Client: A phenylalanine in one of my target's loops stands out at the binding site, beside a stretch of beta strands. The protein is a DUF1579 domain-containing protein from Alphaproteobacteria, possibly just one domain of it.

The target sequence is: MKTMIAGAAGALALSGSAWAQQPAEPPAEALHYLIGEWDGTGWAAGPDGRRSEFRVHEIITSRAGGHAVSMQGAGYASFGEGQPERQVHDAFALMWADRDGSYHIRSVVMQGHTVETEIELGENSFQWGFDAGPMGETRYTTTVEDGVWHEVGERRTGEGDWTVFLEMTLERAG

My starting design, a 67-residue minibinder, is: MSKAEKLYKELEEAYKEVVKTTDNSPAVFFLFQKYLSKLADMPDDDEEELEKLKKKFIKELKELLEE

In silico complex, binder last:
């Protein structure tokens, strides 16, 4: 049994009630600056401080009518001069807004590891992370400015200082 | 110290020793990262599964170094 409601009660939407005249911002609008295709390079460091460089491609797509974005990340590295690239990273994530205004991410990577956590939002920026026990705290901060996606991965053990172990710089593809 | 913590430290030490002597440190680095990611999903004290993971890491590391 289907009935036309709400929109057919357009008298409320047309009569000037506050909720009828100023619809709420679409959930996840604070993430829409990420939408698009991005290419770039980065590096990651092991516990010995050695940096390994990689090429990265990110695809960010609006989903669920704008309530979410999907993020597809792929990383490639050559294991020696003149050697072919190999895929070293494959990640998928969903980021969304809840009704209470909080933002969340759930990610899975090619090794099967998953994380679900709340996102900290900034101006064209977001941060998320997780505590992996003995492997320490990890957090990732992404900022987009002037068409440049800059991402930093940081690690901290105990009460120590945050140390950058990953940095990526991407530009819009195309 | 949990058994997962102990394994993490063993992987870290193995990584540090190997990168001192190999010209293929990017490959060793990404192999190490692969196994850290797998370890993050492991129960803290499931000795049997942790030992399986360790053996797989050592096997892949040896194969990598033989190239």
């Amino acid at each position: 049994m289907k009935t036309m409601i709400a929109g057919a009660a357009g008298a409320l939407a047309l009569s000037g009630s506050a909720w009828a005249q100023q619809p709420a911002e679409p959930p996840a609008e604070a993430l829409h600056y990420l939408i698009g295709e991005w290419d770039g390079t980065g590096w990651a460091a092991g516990p010995d401080g050695r940096r390994s460089e990689f090429r990265v491609h990110e695809i960010i797509t609006s989903r669920a009518g704008g309530h979410a974005v999907s993020m597809q990340g792929a990383g490639y590295a050559s294991f020696g001069e003149g050697q072919p690239e190999r895929q070293v990273h494959d990640a998928f994530a969903l980021m969304w807004a809840d009704r209470d205004g909080s933002y969340h991410i759930r990610s899975v990577v090619m090794q099967g590891h998953t994380v679900e956590t709340e996102i900290e939002l900034g101006e064209n920026s977001f941060q998320w992370g997780f505590d992996a026990g003995p492997m320490g705290e990890t957090r990732y901060t992404t900022t987009v400015e002037d068409g440049v996606w800059h991402e930093v991965g940081e690690r901290r053990t105990g009460e120590g200082d945050w140390t950058v172990f990953l940095e990526m710089t991407l530009e819009r593809a195309g | 110290m949990s058994k997962a913590e102990k394994l993490y430290k063993e992987l870290e030490e193995a990584y540090k020793e190997v990168v001192k002597t190999t010209d293929n440190s990017p490959a060793v680095f990404f192999l190490f990262q692969k196994y850290l990611s797998k370890l993050a999903d492991m129960p803290d004290d499931d000795e049997e599964e942790l030992e399986k993971l360790k053996k797989k890491f050592i096997k892949e590391l040896k194969e990598l170094l033989e190239e």

Consultant: That phenylalanine is target F79, which meets the binder's second helix. The first helix lies against target P47 and P134. Every structure and outcome here is a computer prediction, with nothing measured.

Client: The first round is Y8->W. Binder Y8 rests against target P134 and M135. Does the swap tend to improve or spoil binding?

Consultant: It is predicted to spoil it. No reliable binding arrangement emerges, so I can only infer that tryptophan is too bulky here. The starting design remains the current lead.

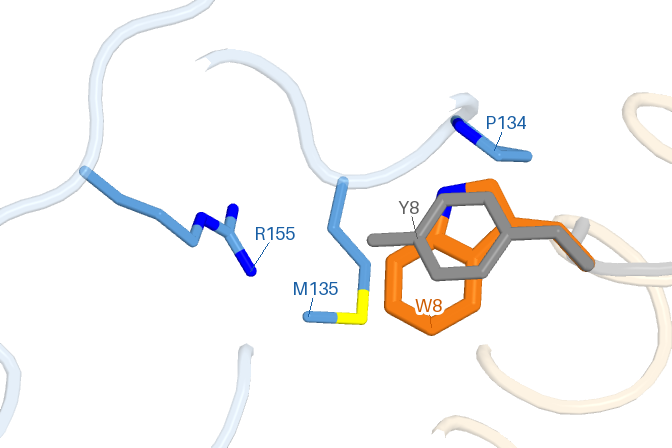
Y8->W beside target P134, M135 and R155, with the old side chain gray, the new one orange and target residues blue. In every panel, a dashed line is a polar contact in that particular model; only those that persist from model to model count as bonds in the text.

Client: Binder D41, in a loop, touches and hydrogen-bonds to target H113. Is the effect of D41->N on affinity positive, negative or null?

Consultant: Negative, as modelled, and the binder's placement becomes uncertain. Asparagine has much the same size without the charge, which suggests the histidine prefers a carboxylate partner. D41 stays.

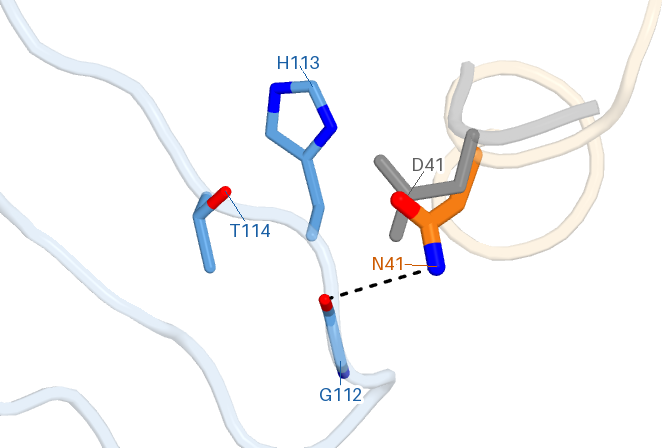
D41->N near target G112, H113 and T114.

Client: Is E12->W + V19->E bad news? Binder E12 lies on target P47, while V19 only grazes target D48 and R50.

Consultant: Yes, predicted binding suffers badly, with no dependable complex. Tryptophan might crowd P47, or the new acid might repel D48, but the two effects can't be separated. Neither swap is kept.

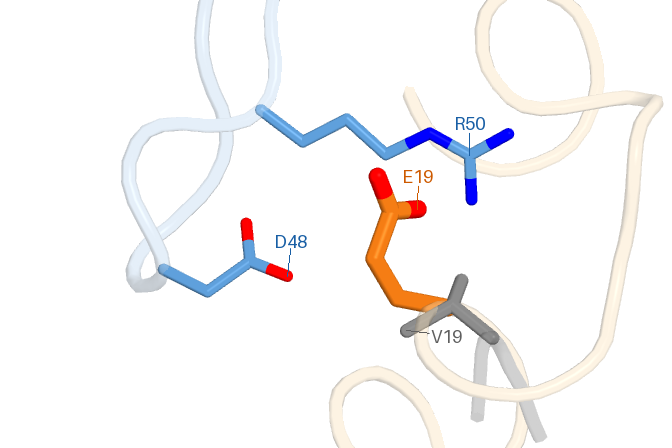
V19->E near target D48 and R50.

Client: Does Y8->V, replacing the ring that rests on target P134 and M135, improve or spoil things?

Consultant: It seems to do neither in the prediction. Valine touches both residues, and binder A4 now settles against P134. Apparently a smaller hydrophobic group is enough here, whereas a larger one is unwelcome. The current lead keeps Y8.

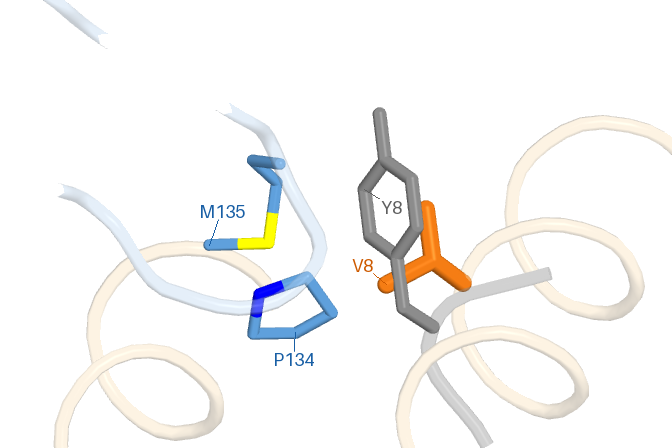
Y8->V beside target P134 and M135.

Client: Binder P26, near the start of the second helix, sits against target F79. What is the effect of P26->L?

Consultant: Strongly negative for predicted affinity, and the binder finds no convincing position. Leucine might seem a natural partner for phenylalanine, but its longer, branched side chain may fit poorly beside target S52. The swap is dropped.

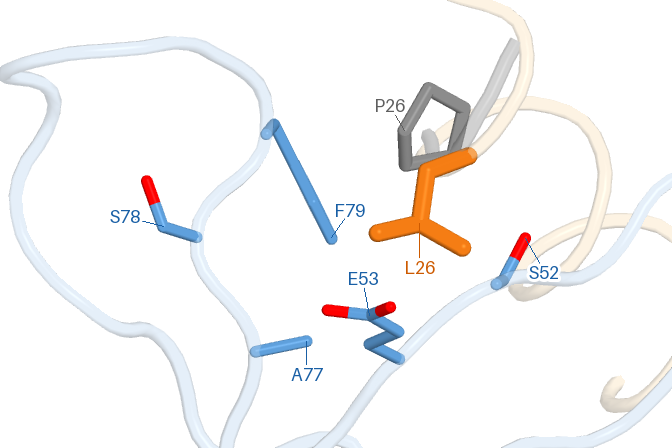
P26->L laid onto the earlier design's pose, with target S52, E53, A77, S78 and F79.

Client: Binder Y15 touches target P47 and D48 and hydrogen-bonds to D48, while L36 touches target M135. Is Y15->F + L36->F bad news?

Consultant: Yes, binding is expected to suffer, and the docking is unclear. Phenylalanine lacks tyrosine's hydrogen-bonding hydroxyl at 15 and adds bulk at 36. Either could be responsible, and both are discarded.

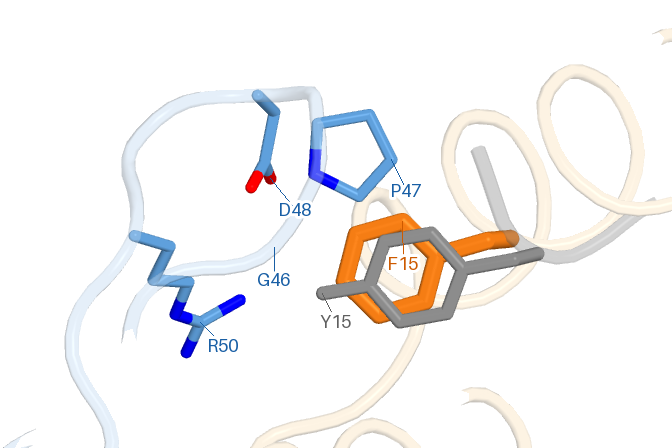
Y15->F near target G46, P47, D48 and R50.

Client: Binder L39 just brushes target M135. Does L39->M help or hurt?

Consultant: Neither, by the prediction. Methionine brushes target P134 instead. Exchanging similar hydrophobic groups at the fringe probably changes little, and L39 stays.

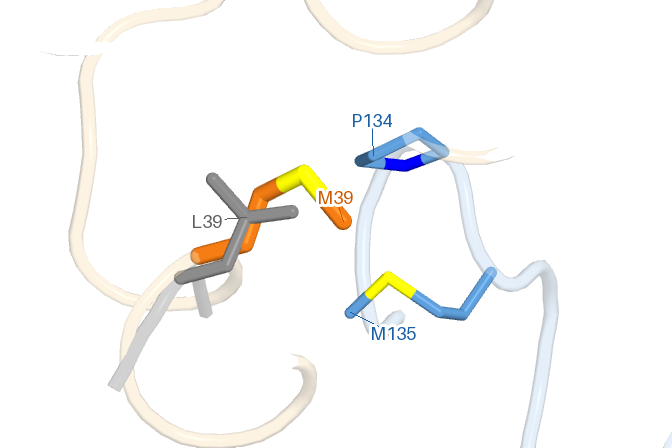
L39->M near target P134 and M135.

Client: What about E5->Q + V19->L: positive, negative or null? Binder E5 leans on target P134, and V19 skims target D48 and R50.

Consultant: Null, as computed. Q5 still leans on P134, and L19 makes the same faint contacts as valine. The charge at 5 looks dispensable, as one might expect against a proline. The current lead is unchanged.

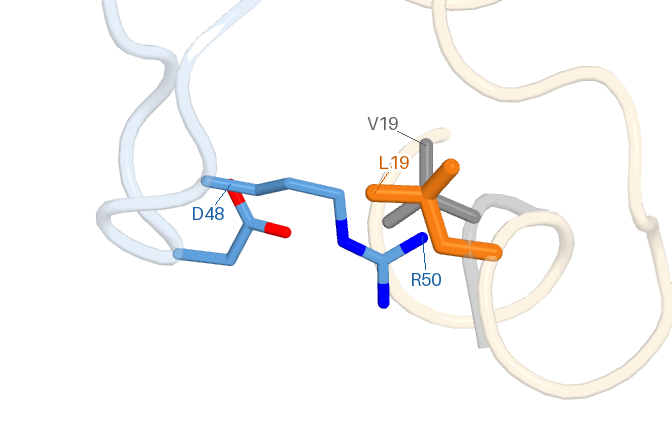
V19->L near target D48 and R50.

Client: Is D41->E bad news, given the aspartate's hydrogen bond to target H113?

Consultant: Yes, predicted binding falls, leaving no trustworthy arrangement. Glutamate keeps the charge but reaches one carbon farther. Taken with the asparagine result, this suggests that both charge and length matter, so D41 remains.

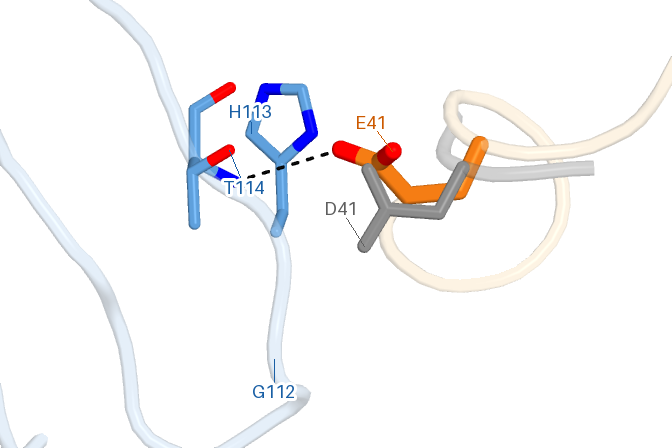
D41->E near target G112, H113 and T114.

Client: Does P26->D tend to improve or spoil binding? The proline's contact is with target F79.

Consultant: It is predicted to improve it. Aspartate forms a salt bridge with target R50 and a hydrogen bond to target S52. A short polar side chain likely engages partners that proline and leucine can't. This becomes the current lead.

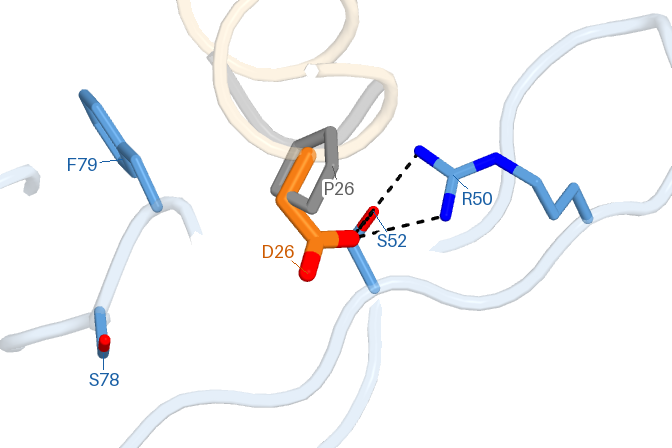
P26->D among target R50, S52, S78 and F79.

Client: Binder E12 touches target P47, and F30 nestles among target S52, A77, F79 and V88. What is the effect of E12->V + F30->A?

Consultant: Sharply negative in the prediction, with no credible complex. Alanine would leave that largely hydrophobic patch uncovered, which is my main suspicion. However, valine also forms helices less readily than glutamate, and neither swap is seen alone. Both are dropped.

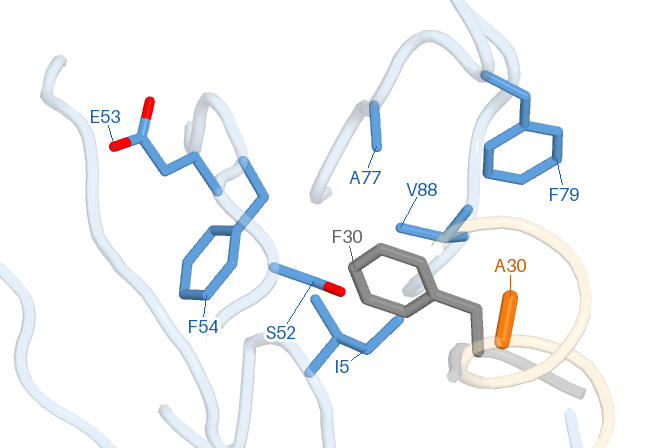
F30->A with target S52, F54, A77, F79 and V88.

Client: In the current lead, binder K34 only grazes target Q111. Is K34->L bad news?

Consultant: Yes, modelled binding suffers heavily, and the binder's position is unresolved. So slight a contact doesn't explain so large a loss. K34 stays.

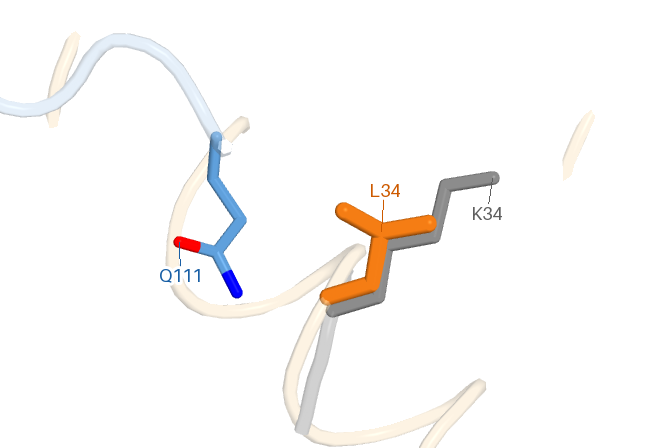
K34->L beside target Q111.

Client: Binder D26 has its salt bridge to target R50 and hydrogen bond to target S52. Does D26->N improve or spoil binding?

Consultant: It is expected to do neither. Asparagine loses the salt bridge, keeps the S52 bond and adds one to the backbone of target S78. Compact hydrogen bonding therefore seems more important here than charge itself. The current lead retains D26.

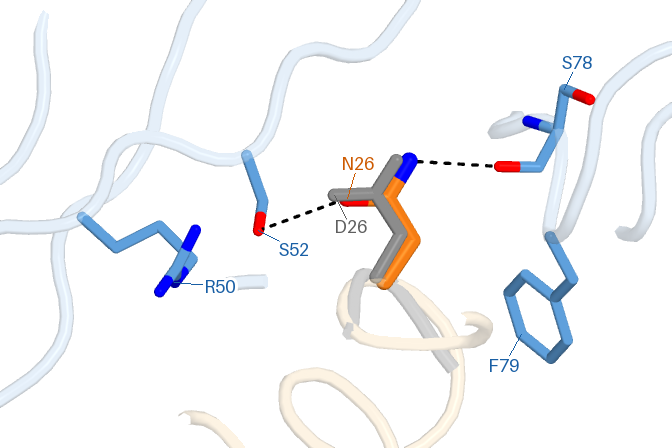
D26->N among target R50, S52, S78 and F79.

Client: Binder A4 is barely in reach of target P134, and F30 covers target S52, A77, F79 and V88. Is A4->T + F30->W positive, negative or null?

Consultant: Positive for computed affinity. Tryptophan keeps those contacts and also reaches target F54. T4 rests on P134, and binder D26 now touches F79. The larger ring plausibly fills the patch better, though threonine may share the credit. Both swaps enter the current lead.

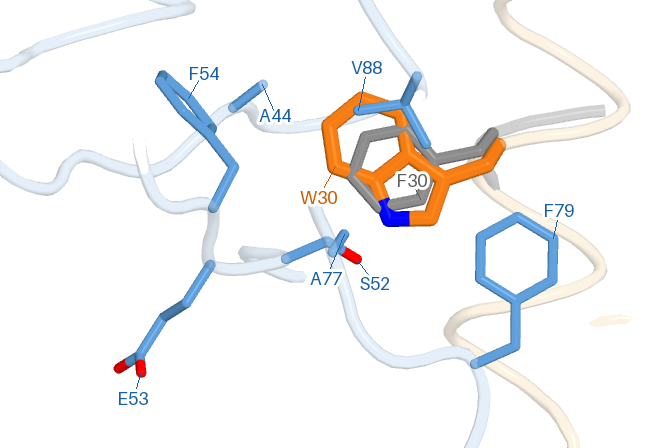
F30->W with target S52, F54, A77, F79 and V88.

Client: Binder L36 lies against target M135. Is L36->T bad news?

Consultant: No, good news: predicted binding rises, and T36 is carried forward. Threonine touches the same methionine, so the contacts don't explain the gain. A smaller side chain may simply let the helix sit more comfortably.

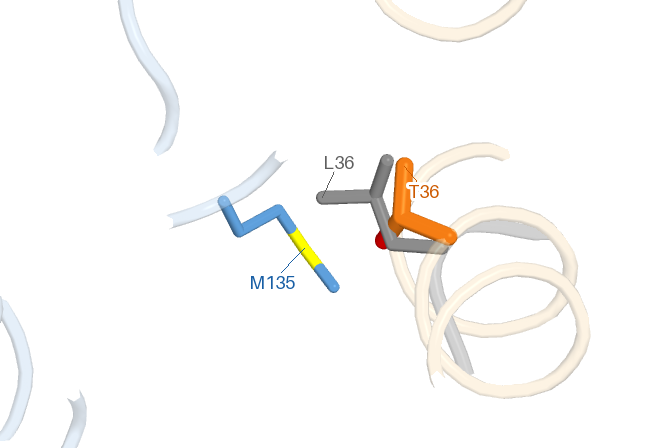
L36->T beside target M135.

Client: Binder D26 now hydrogen-bonds to target S52 and touches F79, while K38 lies along target Q111. Does D26->Y + K38->G improve or spoil binding?

Consultant: It spoils it severely in the prediction. Tyrosine touches S52 and F79 without the hydrogen bond, and glycine makes no lasting contact. Binder T4 and T36 also lose hold of target P134 and M135. Bulk at 26 could shift the binder, or glycine could loosen the helix. Neither is kept.

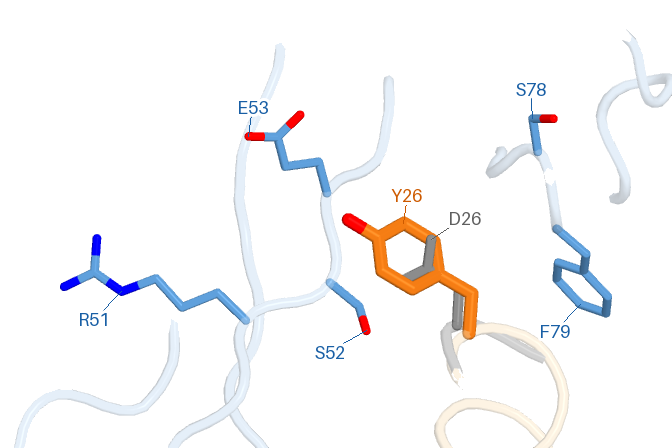
D26->Y near target R51, S52, E53, S78 and F79.

Client: Binder A27 also sits against target F79. What is the effect of A27->T?

Consultant: Negative, as modelled. Threonine still touches F79 but gains no new partner. Its branched side chain may be awkward so close to the ring, or less comfortable in the helix. A27 stays.

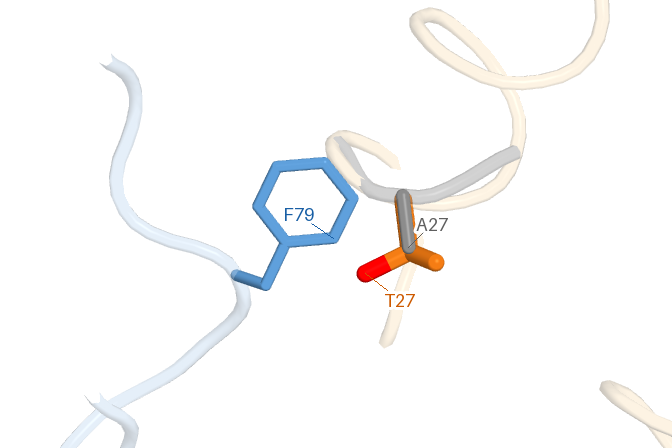
A27->T beside target F79.

Client: Binder S25 touches target R50, and A40 touches target A132. Is S25->P + A40->I bad news?

Consultant: No, predicted binding rises, and both swaps join the current lead. I40 spreads across target H113, F130, A132 and M135, while P25 keeps the R50 contact. Binder D26 regains its salt bridge to R50, though T4 leaves P134. Isoleucine probably fills a hydrophobic recess, and proline may steady the start of the helix, but their shares are unknown.

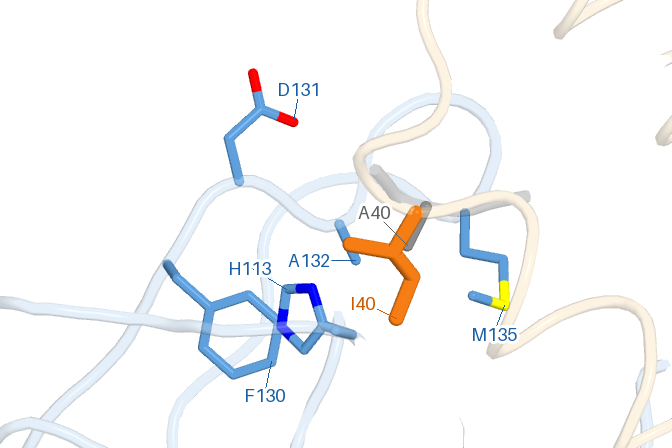
A40->I among target H113, F130, D131, A132 and M135.

Client: Which design comes out best overall?

Consultant: That one, carrying A4->T + S25->P + P26->D + F30->W + L36->T + A40->I. It is predicted to bind far better than the start, and its interface is modelled with confidence.

Its sequence is: MSKTEKLYKELEEAYKEVVKTTDNPDAVFWLFQKYTSKLIDMPDDDEEELEKLKKKFIKELKELLEE

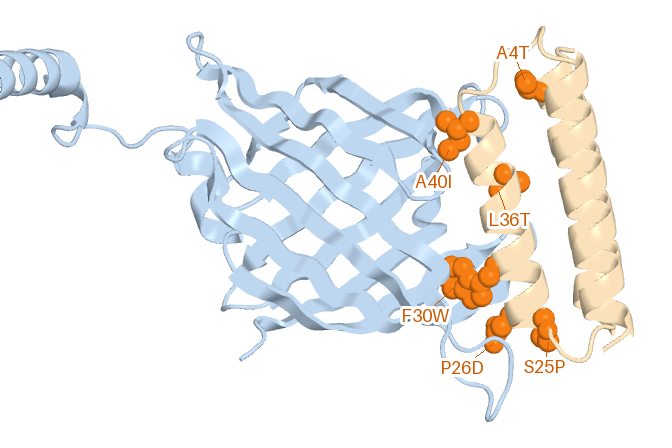
The whole final complex, with the target pale blue, the binder pale orange and side chains that differ from the start as orange spheres.

Client: So what does this target want from a binder?

Consultant: The predictions favor a second helix with two hydrophobic anchors: a large aromatic at binder 30 over target F54, A77, F79 and V88, and isoleucine at 40 against target F130, A132 and M135. Both arrive alongside other swaps, so their individual credit is inferred. They also favor aspartate or asparagine at 26 to hydrogen-bond with target S52, alanine at 27 beside F79, threonine over leucine at 36, and aspartate at 41 beside target H113.

Binder F29 covers target A44 to G46 and S52, while E12, Y15, K16 and F32 surround target P47, with Y15 bonding to D48. These contacts persist, though none is varied alone. Binder positions 5, 19 and 39 appear to tolerate conservative swaps, and 8 accepts valine.

The predictions argue against tryptophan at 8, bulky side chains at 26, threonine at 27, leucine at 34, and changing the length or charge of D41. Shrinking the ring at 30 also looks risky. Added bulk seems to pay only where the target has hydrophobic room for it.